Student: The target is plasmid stabilization protein, with this sequence: MAKEIKWSPRAMKGLEEICNFISQDSPHYSAVFAKRIFSIIQGIPDFPYAGRMVPEYGIGNLREKLYQDYRIVYRIKKDAIEIAAITHGARILKDIR

The starting minibinder is: NPNVYVKVDTDVLLEVILLLIRMRGLLNEYRRKSAAGEPIDEEEFERKKRELLKEYDDLKRDNPFLFEVHGPFPELYKELKNA

This is the structural model for those sequences.
């Protein structure tokens, strides 16, 4: 069965904050960025383990995809892909739930 | 609850994000012109503002669970409405 995608409030807020930051300089590029992030996320259920393990944790079901300098952090569950955080790559991930 | 994962239609969430980008863009343009003393077509600004706020209200009405759990940028809505 295809895994459904669930979003944490942290991930939704992280994406909104990044897109808001970008749109202060270029609303057009912010829209392109948002569309690309969503395209990557929609592809995760096809190959959930293709993302690399998050180096801060080293846990097999906590994975990430990279886009430019941003990290899309997700957890693989039995019936779901949980989008845990979307953040700039220089930030250290803490308190992933 | 900020730690509760929610099922979200990804197309709807994208639509919300794109709307917020347009709302921020309109507000930033208005504020830039106002601070620079540049002419502002106030009627056009109010028309665009009404359209974006209506789109936000429609999305919230049609997707109450998404807005109930998270509520994307309620401060941006207020900032635009009061500009």
């Amino acid at each position: 069965m295809a895994k459904e995608i669930k979003w944490s409030p942290r991930a939704m807020k992280g994406l909104e904050e990044i897109c808001n930051f970008i749109s202060q300089d270029s609303p057009h590029y912010s829209a392109v960025f948002a569309k690309r992030i969503f395209s990557i996320i929609q592809g995760i259920p096809d190959f959930p383990y293709a993302g690399r393990m998050v180096p801060e944790y080293g846990i097999g079901n906590l994975r990430e995809k990279l886009y430019q300098d941003y990290r899309i952090v997700y957890r693989i569950k039995k019936d779901a892909i949980e989008i845990a955080a979307i953040t700039h790559g220089a930030r250290i991930l803490k308190d992933i739930r | 609850n900020p730690n509760v994962y929610v099922k979200v239609d990804t197309d709807v969430l994208l639509e919300v994000i794109l709307l917020l980008i347009r709302m921020r863009g309109l507000l930033n343009e208005y504020r830039r012109k106002s601070a620079a003393g540049e002419p502002i077509d106030e009627e056009e600004f109010e028309r665009k503002k009404r359209e974006l706020l209506k789109e936000y209200d429609d999305l919230k009405r049609d997707n109450p669970f998404l807005f109930e759990v998270h509520g994307p940028f309620p401060e941006l809505y207020k900032e635009l409405k009061n500009a």

Tutor: None of the binders here has been made or tested, so all structures and binding effects are predictions.

Student: In the first trial, would the binder's Phe73Asp variant bind the target less well than the starting design?

Tutor: No, it is predicted to bind better. Phe73, in a binder loop, rests against the target's Glu16 and Asn20, whereas Asp73 makes a backbone hydrogen bond to Glu16. A small polar residue may suit this polar patch better than an aromatic ring, despite the nearby negative charge. This variant becomes the reference, the best design so far, on which the next trial builds.

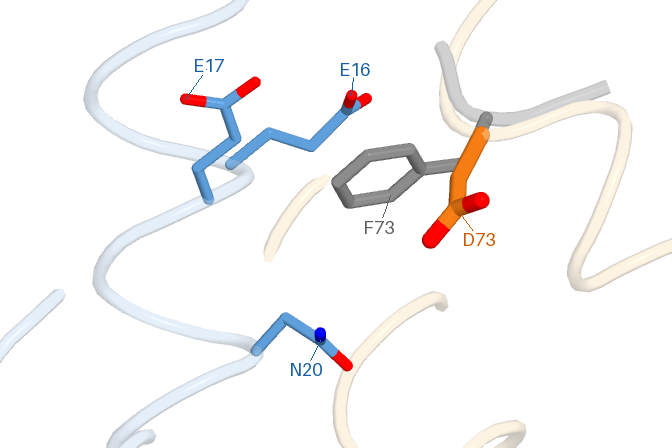
Phe73Asp beside the target's Glu16, Glu17 and Asn20, with the old side chain gray, the new one orange and target residues blue. These views use one predicted model apiece and draw its polar contacts as dashes; a bond that most other predictions lack is treated as absent in the text.

Student: Does Asn28Met + Pro72His weaken binding?

Tutor: No, it strengthens predicted binding, and both mutations join the reference. In the binder's first helix, Asn28 hydrogen-bonds to target Gln24, while Met28 lies against Ser23 and Gln24. In the binder loop, Pro72 only grazes target Glu16, but His72 hydrogen-bonds to it. Binder Arg24 also gains contact with target Asn20, although binder Ile17 leaves target Cys19 and Asp73 loses its backbone bond. Either mutation, or both, could supply the gain.

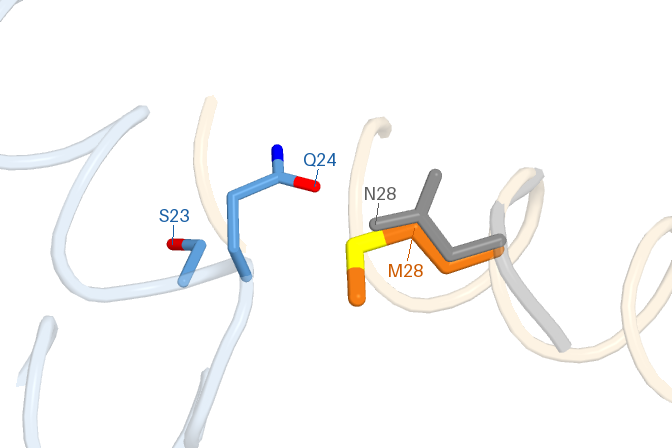
Asn28Met with the target's Ser23 and Gln24.

Student: What is the verdict on Val8Met + Leu14Asp?

Tutor: Strongly detrimental in the prediction, so the reference stays. Binder Val8 sits in a loop against target Trp7, and Met8 reaches Met12 as well. Binder Leu14 touches Ala34, Lys35 and Phe38 on a target helix, while Asp14 keeps only Phe38. Methionine may be too long for its site, or aspartate, a poor helix former, may unsettle the binder's first helix. This trial cannot separate them.

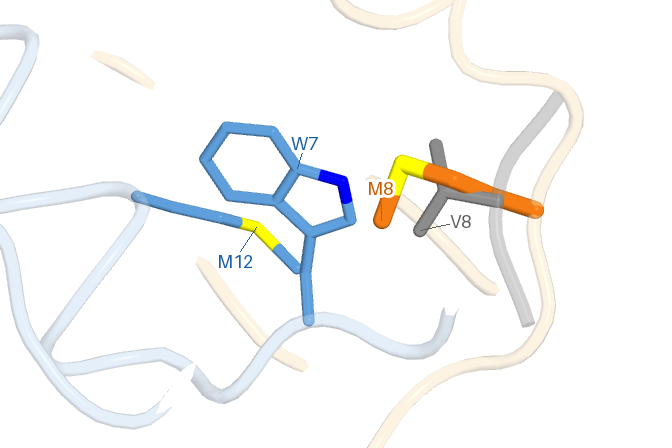
Val8Met with the target's Trp7 and Met12.

Student: Would the Leu20Val + His72Gln variant bind less well than the reference?

Tutor: Yes, it is predicted to bind less well, and it is set aside. Binder Leu20 leans on target Glu16, whereas the shorter Val20 just brushes Asn20. Gln72 lacks the hydrogen bond that His72 makes to target Glu16. Contacts also shift along the binder's first helix, with losses at Leu14, Ile17 and Ile21 and gains at Asp11 and Met28. A looser fit around Glu16 is a plausible cause, and both mutations could contribute.

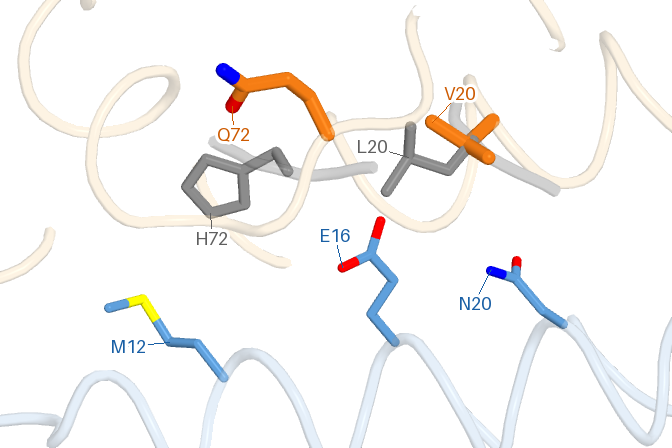
His72Gln and Leu20Val with the target's Met12, Glu16 and Asn20.

Student: Does Val8Phe + Leu20Tyr weaken binding?

Tutor: Yes, predicted binding falls sharply, and neither mutation is kept. Binder residue 8 trades target Trp7 for Met12, and Tyr20 hardly meets target Glu16, where leucine rests. The binder's Leu66, His70 and His72 lose contacts with the target's Met12, Lys13 and Glu16, respectively. One or both rings may be too bulky, pushing that stretch of the binder away.

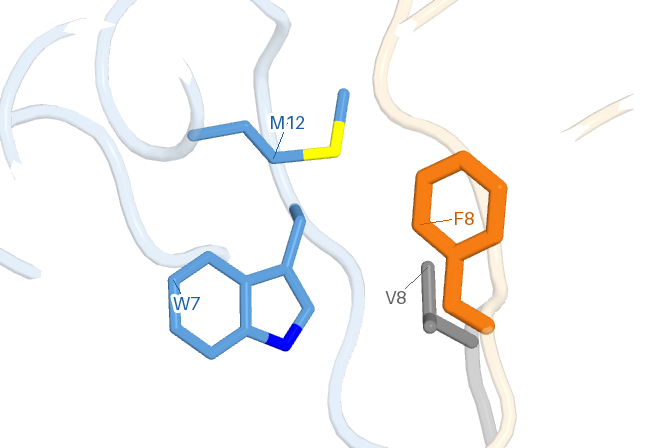
Val8Phe with the target's Trp7 and Met12.

Student: And the verdict on Leu13Lys?

Tutor: Highly detrimental to modelled binding, so the reference keeps leucine. Leu13, in the binder's first helix, nestles among the target's Trp7, Met12 and Phe38. Lys13 touches the same residues, but probably pays heavily for taking a charge out of water into that hydrophobic cluster. Binder Leu66 and His70 also lose contact with target Met12 and Lys13. Keeping the same neighbors is little help when the chemistry is mismatched.

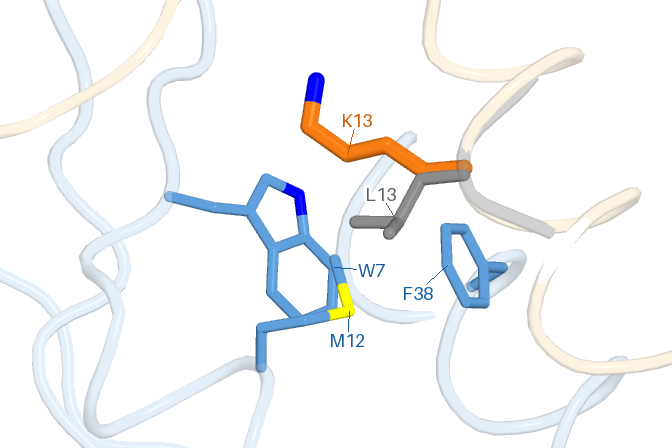
Leu13Lys with the target's Trp7, Met12 and Phe38.

Student: Would the Lys7Arg variant bind less well?

Tutor: No, it is expected to bind about as well. At this binder loop position, both lysine and arginine lie against Glu4 on a target strand and form a salt bridge with it. Either positive side chain seems to serve, and the reference retains Lys7.

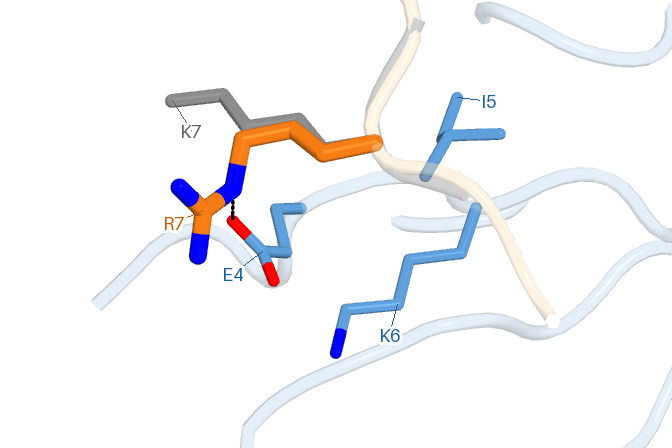
Lys7Arg with the target's Glu4, Ile5 and Lys6.

Student: Does Tyr5Ala + Leu14Lys weaken binding?

Tutor: No, computed binding improves, making this the new reference. Binder Tyr5 touches the target's Lys6, Trp7, Ser8, Glu82 and Ala84, and Ala5 gives up Ser8 and Ala84. Lys14 keeps target Phe38 but loses Ala34 and Lys35. Meanwhile, binder Pro2 gains a backbone-to-backbone hydrogen bond with target Arg10, and binder Asn3 bonds to target Arg10 and Arg75. Removing the ring may let the binder's N-terminal loop settle closer, though Lys14 could also be responsible for the improvement.

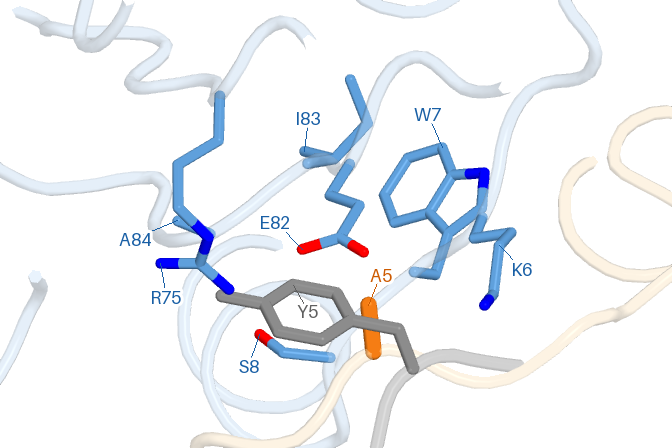
Tyr5Ala with the target's Lys6, Trp7, Ser8, Arg75, Glu82, Ile83 and Ala84.

Student: What is the verdict on Leu18Glu?

Tutor: Neutral, as predicted here, so the reference is unchanged. Leu18, in the binder's first helix, contacts the target's Ala31 and Lys35, while Glu18 only skims Lys35, with no salt bridge. The leucine's packing apparently contributes little.

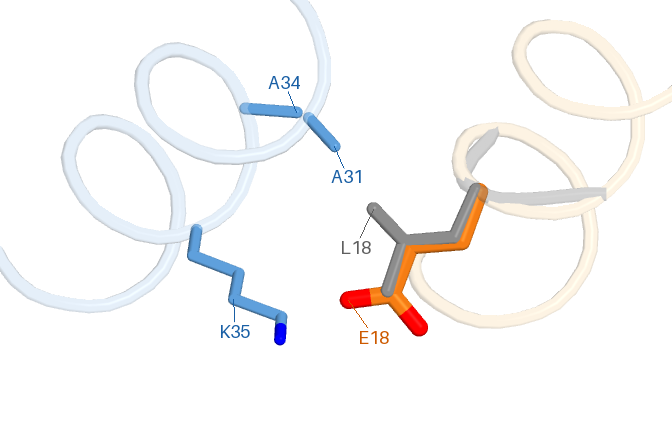
Leu18Glu with the target's Ala31, Ala34 and Lys35.

Student: Would Asp11Glu + Asp73Glu bind less well than the reference?

Tutor: No, about as well by prediction, and both aspartates stay. Binder residue 11 hydrogen-bonds to target Gln42 at either length. In the current reference, Asp73 hydrogen-bonds to target Asn20, whereas Glu73 sits near the like charge of target Glu16. Binder Arg24 also loses contact with target Ser23. Those changes look unfavorable, so the contacts do not explain the even result.

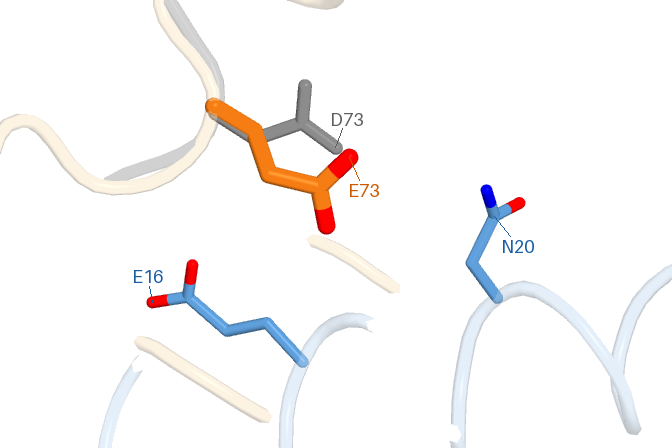
Asp73Glu with the target's Glu16 and Asn20.

Student: Does Pro2Ile weaken binding?

Tutor: No, predicted binding looks unaffected, and Pro2 remains. Ile2 preserves the binder's backbone hydrogen bond with target Arg10 and adds packing against Pro9 and Arg10. Extra contact so near the end of the chain, where loops tend to be mobile, may be worth little.

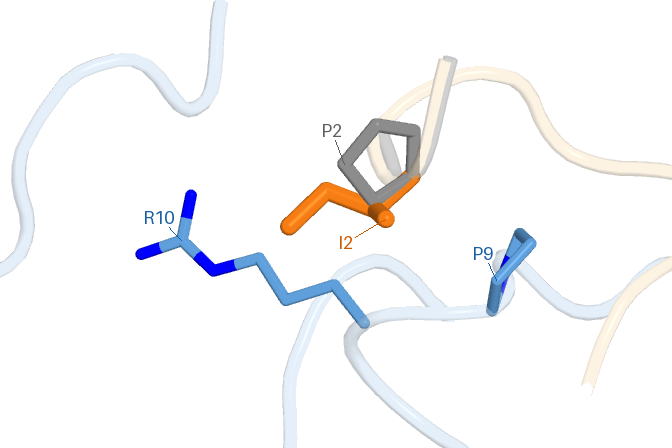
Pro2Ile with the target's Pro9 and Arg10.

Student: Your verdict on Val4Met + Leu20Phe?

Tutor: Detrimental to computed binding, so the pair is dropped. Binder residue 4 makes only glancing contact with the target's Trp7, Ser8 and Pro9 either way, and Phe20 meets target Glu16 as leucine does. The losses lie elsewhere: binder Lys7 gives up its salt bridge to target Glu4, and binder Ile17 leaves target Leu15. New hydrogen bonds from the binder's Asn3, His72 and Asp73 apparently do not compensate. Either larger side chain might shift how the binder sits.

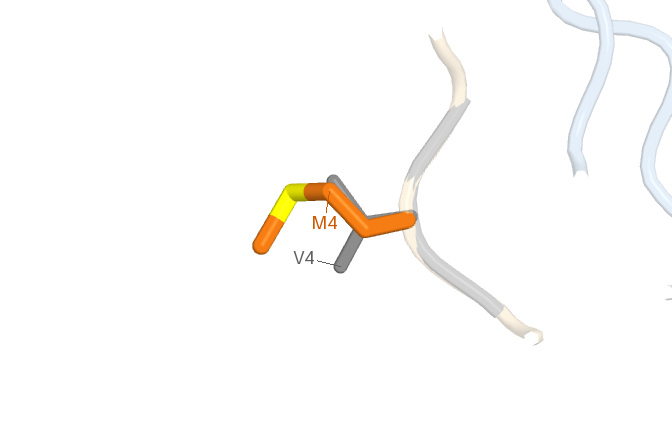
Val4Met, with no target residue close enough to be drawn.

Student: Would the His70Asn variant bind less well?

Tutor: No, its modelled binding is about the same. Binder His70, in a loop, touches the target's Met12 and Lys13 and hydrogen-bonds to Glu16. Asn70 retains only Met12, which suggests that the other contacts are dispensable here. The reference keeps histidine.

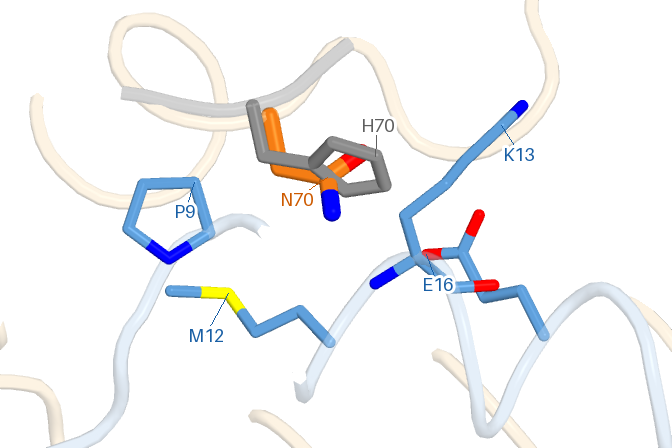
His70Asn with the target's Pro9, Met12, Lys13 and Glu16.

Student: Does Leu18Lys weaken binding?

Tutor: No, the prediction is essentially unchanged, and Leu18 stays. Lys18 gives up leucine's contacts with the target's Ala31 and Lys35 and finds no lasting partner. Since either charge is tolerated, this binder position probably lies at the rim, where a side chain can turn toward water.

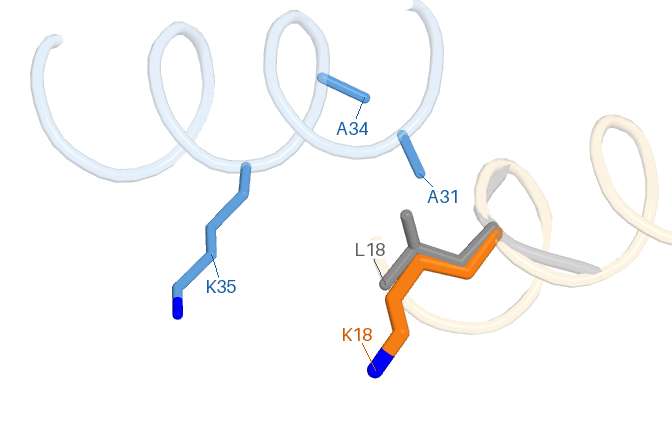
Leu18Lys with the target's Ala31, Ala34 and Lys35.

Student: What is the verdict on Asn3His + Gly25Val?

Tutor: Neutral for predicted binding, so neither is carried forward. Binder Asn3 hydrogen-bonds to the target's Arg10 and Arg75, while His3 lies against Arg10 and bonds to the backbone of target Asp95. In the binder's first helix, Val25 settles onto target Pro27, which glycine scarcely reaches, but binder Ile21 and Met28 lose that same proline. The gains and losses may simply cancel.

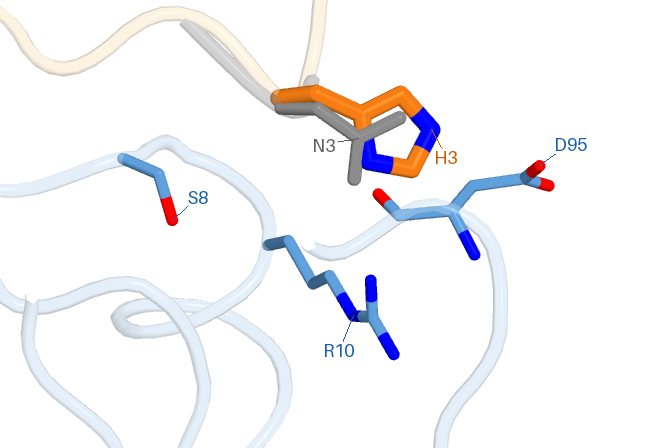
Asn3His with the target's Ser8, Arg10 and Asp95.

Student: Would Ile21Tyr + Gly71Tyr bind less well than the reference?

Tutor: Yes, far less well in the prediction, and the reference stands. Binder Ile21 fits against the target's Cys19, Pro27, Ser30 and Ala31. Tyr21 loses Pro27 and Ala31, picking up Ser23 and hydrogen bonds to Asn20. Binder Gly71 has no stable target contact, while Tyr71 reaches target Met12 and Glu16. Binder Ile17 also separates from target Leu15 and Glu16. The ring at 21 may lift the helix, or the loop may need glycine's flexibility, but neither is isolated.

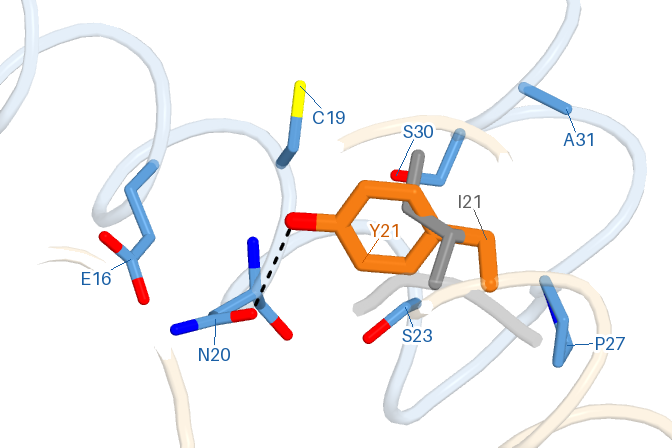
Ile21Tyr with the target's Glu16, Cys19, Asn20, Ser23, Pro27, Ser30 and Ala31.

Student: Does Pro2Val + Leu13Glu weaken binding?

Tutor: Yes, it is predicted to weaken it greatly, and the pair is rejected. In the reference, binder Pro2 shares a backbone bond with target Arg10, and Leu13 sits among target Trp7, Met12 and Phe38. The variant cannot be placed reliably on the target, so its contacts are unknown. Charge at 13 is the likelier cause, since lysine there is damaging alone and position 2 tolerates isoleucine.

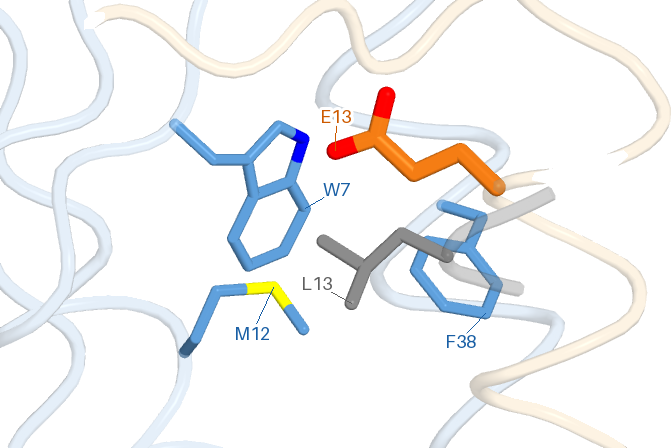
Leu13Glu with the target's Trp7, Met12 and Phe38.

Student: Which design comes out best overall?

Tutor: The one carrying Tyr5Ala + Leu14Lys + Asn28Met + Pro72His + Phe73Asp. It is predicted to bind far better than the start, with a confidently modelled interface. Its sequence is: NPNVAVKVDTDVLKEVILLLIRMRGLLMEYRRKSAAGEPIDEEEFERKKRELLKEYDDLKRDNPFLFEVHGHDPELYKELKNA

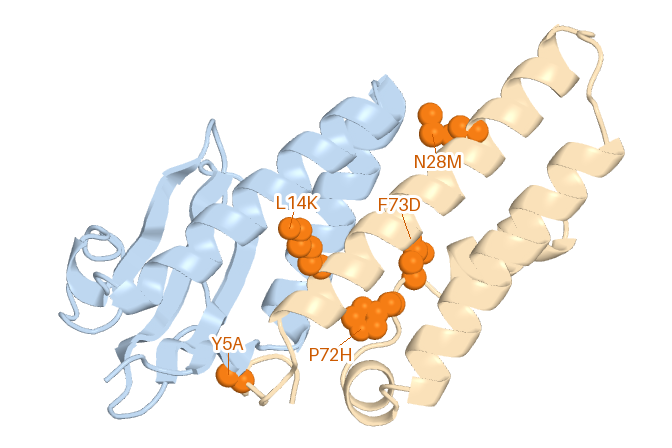
The whole final complex, with the target pale blue, the binder pale orange and side chains that differ from the start as orange spheres.

Student: So what does this target want from a binder?

Tutor: The predictions favor a helix with a nonpolar face of modest bulk, flanked by loops that make hydrogen bonds. The clearest preference is for hydrophobic leucine at binder position 13, against the target's Trp7, Met12 and Phe38. Avoid charge there. The binder's Val8, Ile17, Leu20 and Ile21 extend that surface. Larger residues at 8, rings at 20 or 21, and valine at 20 all appear in poorer variants, though always alongside another mutation.

In the binder's N-terminal loop, the favored design has backbone bonds from Val6 and Pro2 to target Trp7 and Arg10, and a positive residue at 7 facing target Glu4. A small alanine at 5 is favored together with lysine at 14. Farther along, the predictions prefer binder Met28 against target Ser23 and Gln24, paired with His72 bonding to target Glu16, and an acidic residue over phenylalanine at 73. Binder positions 2, 18 and 70 tolerate the substitutions tried, so they look like safer places to vary than the nonpolar center.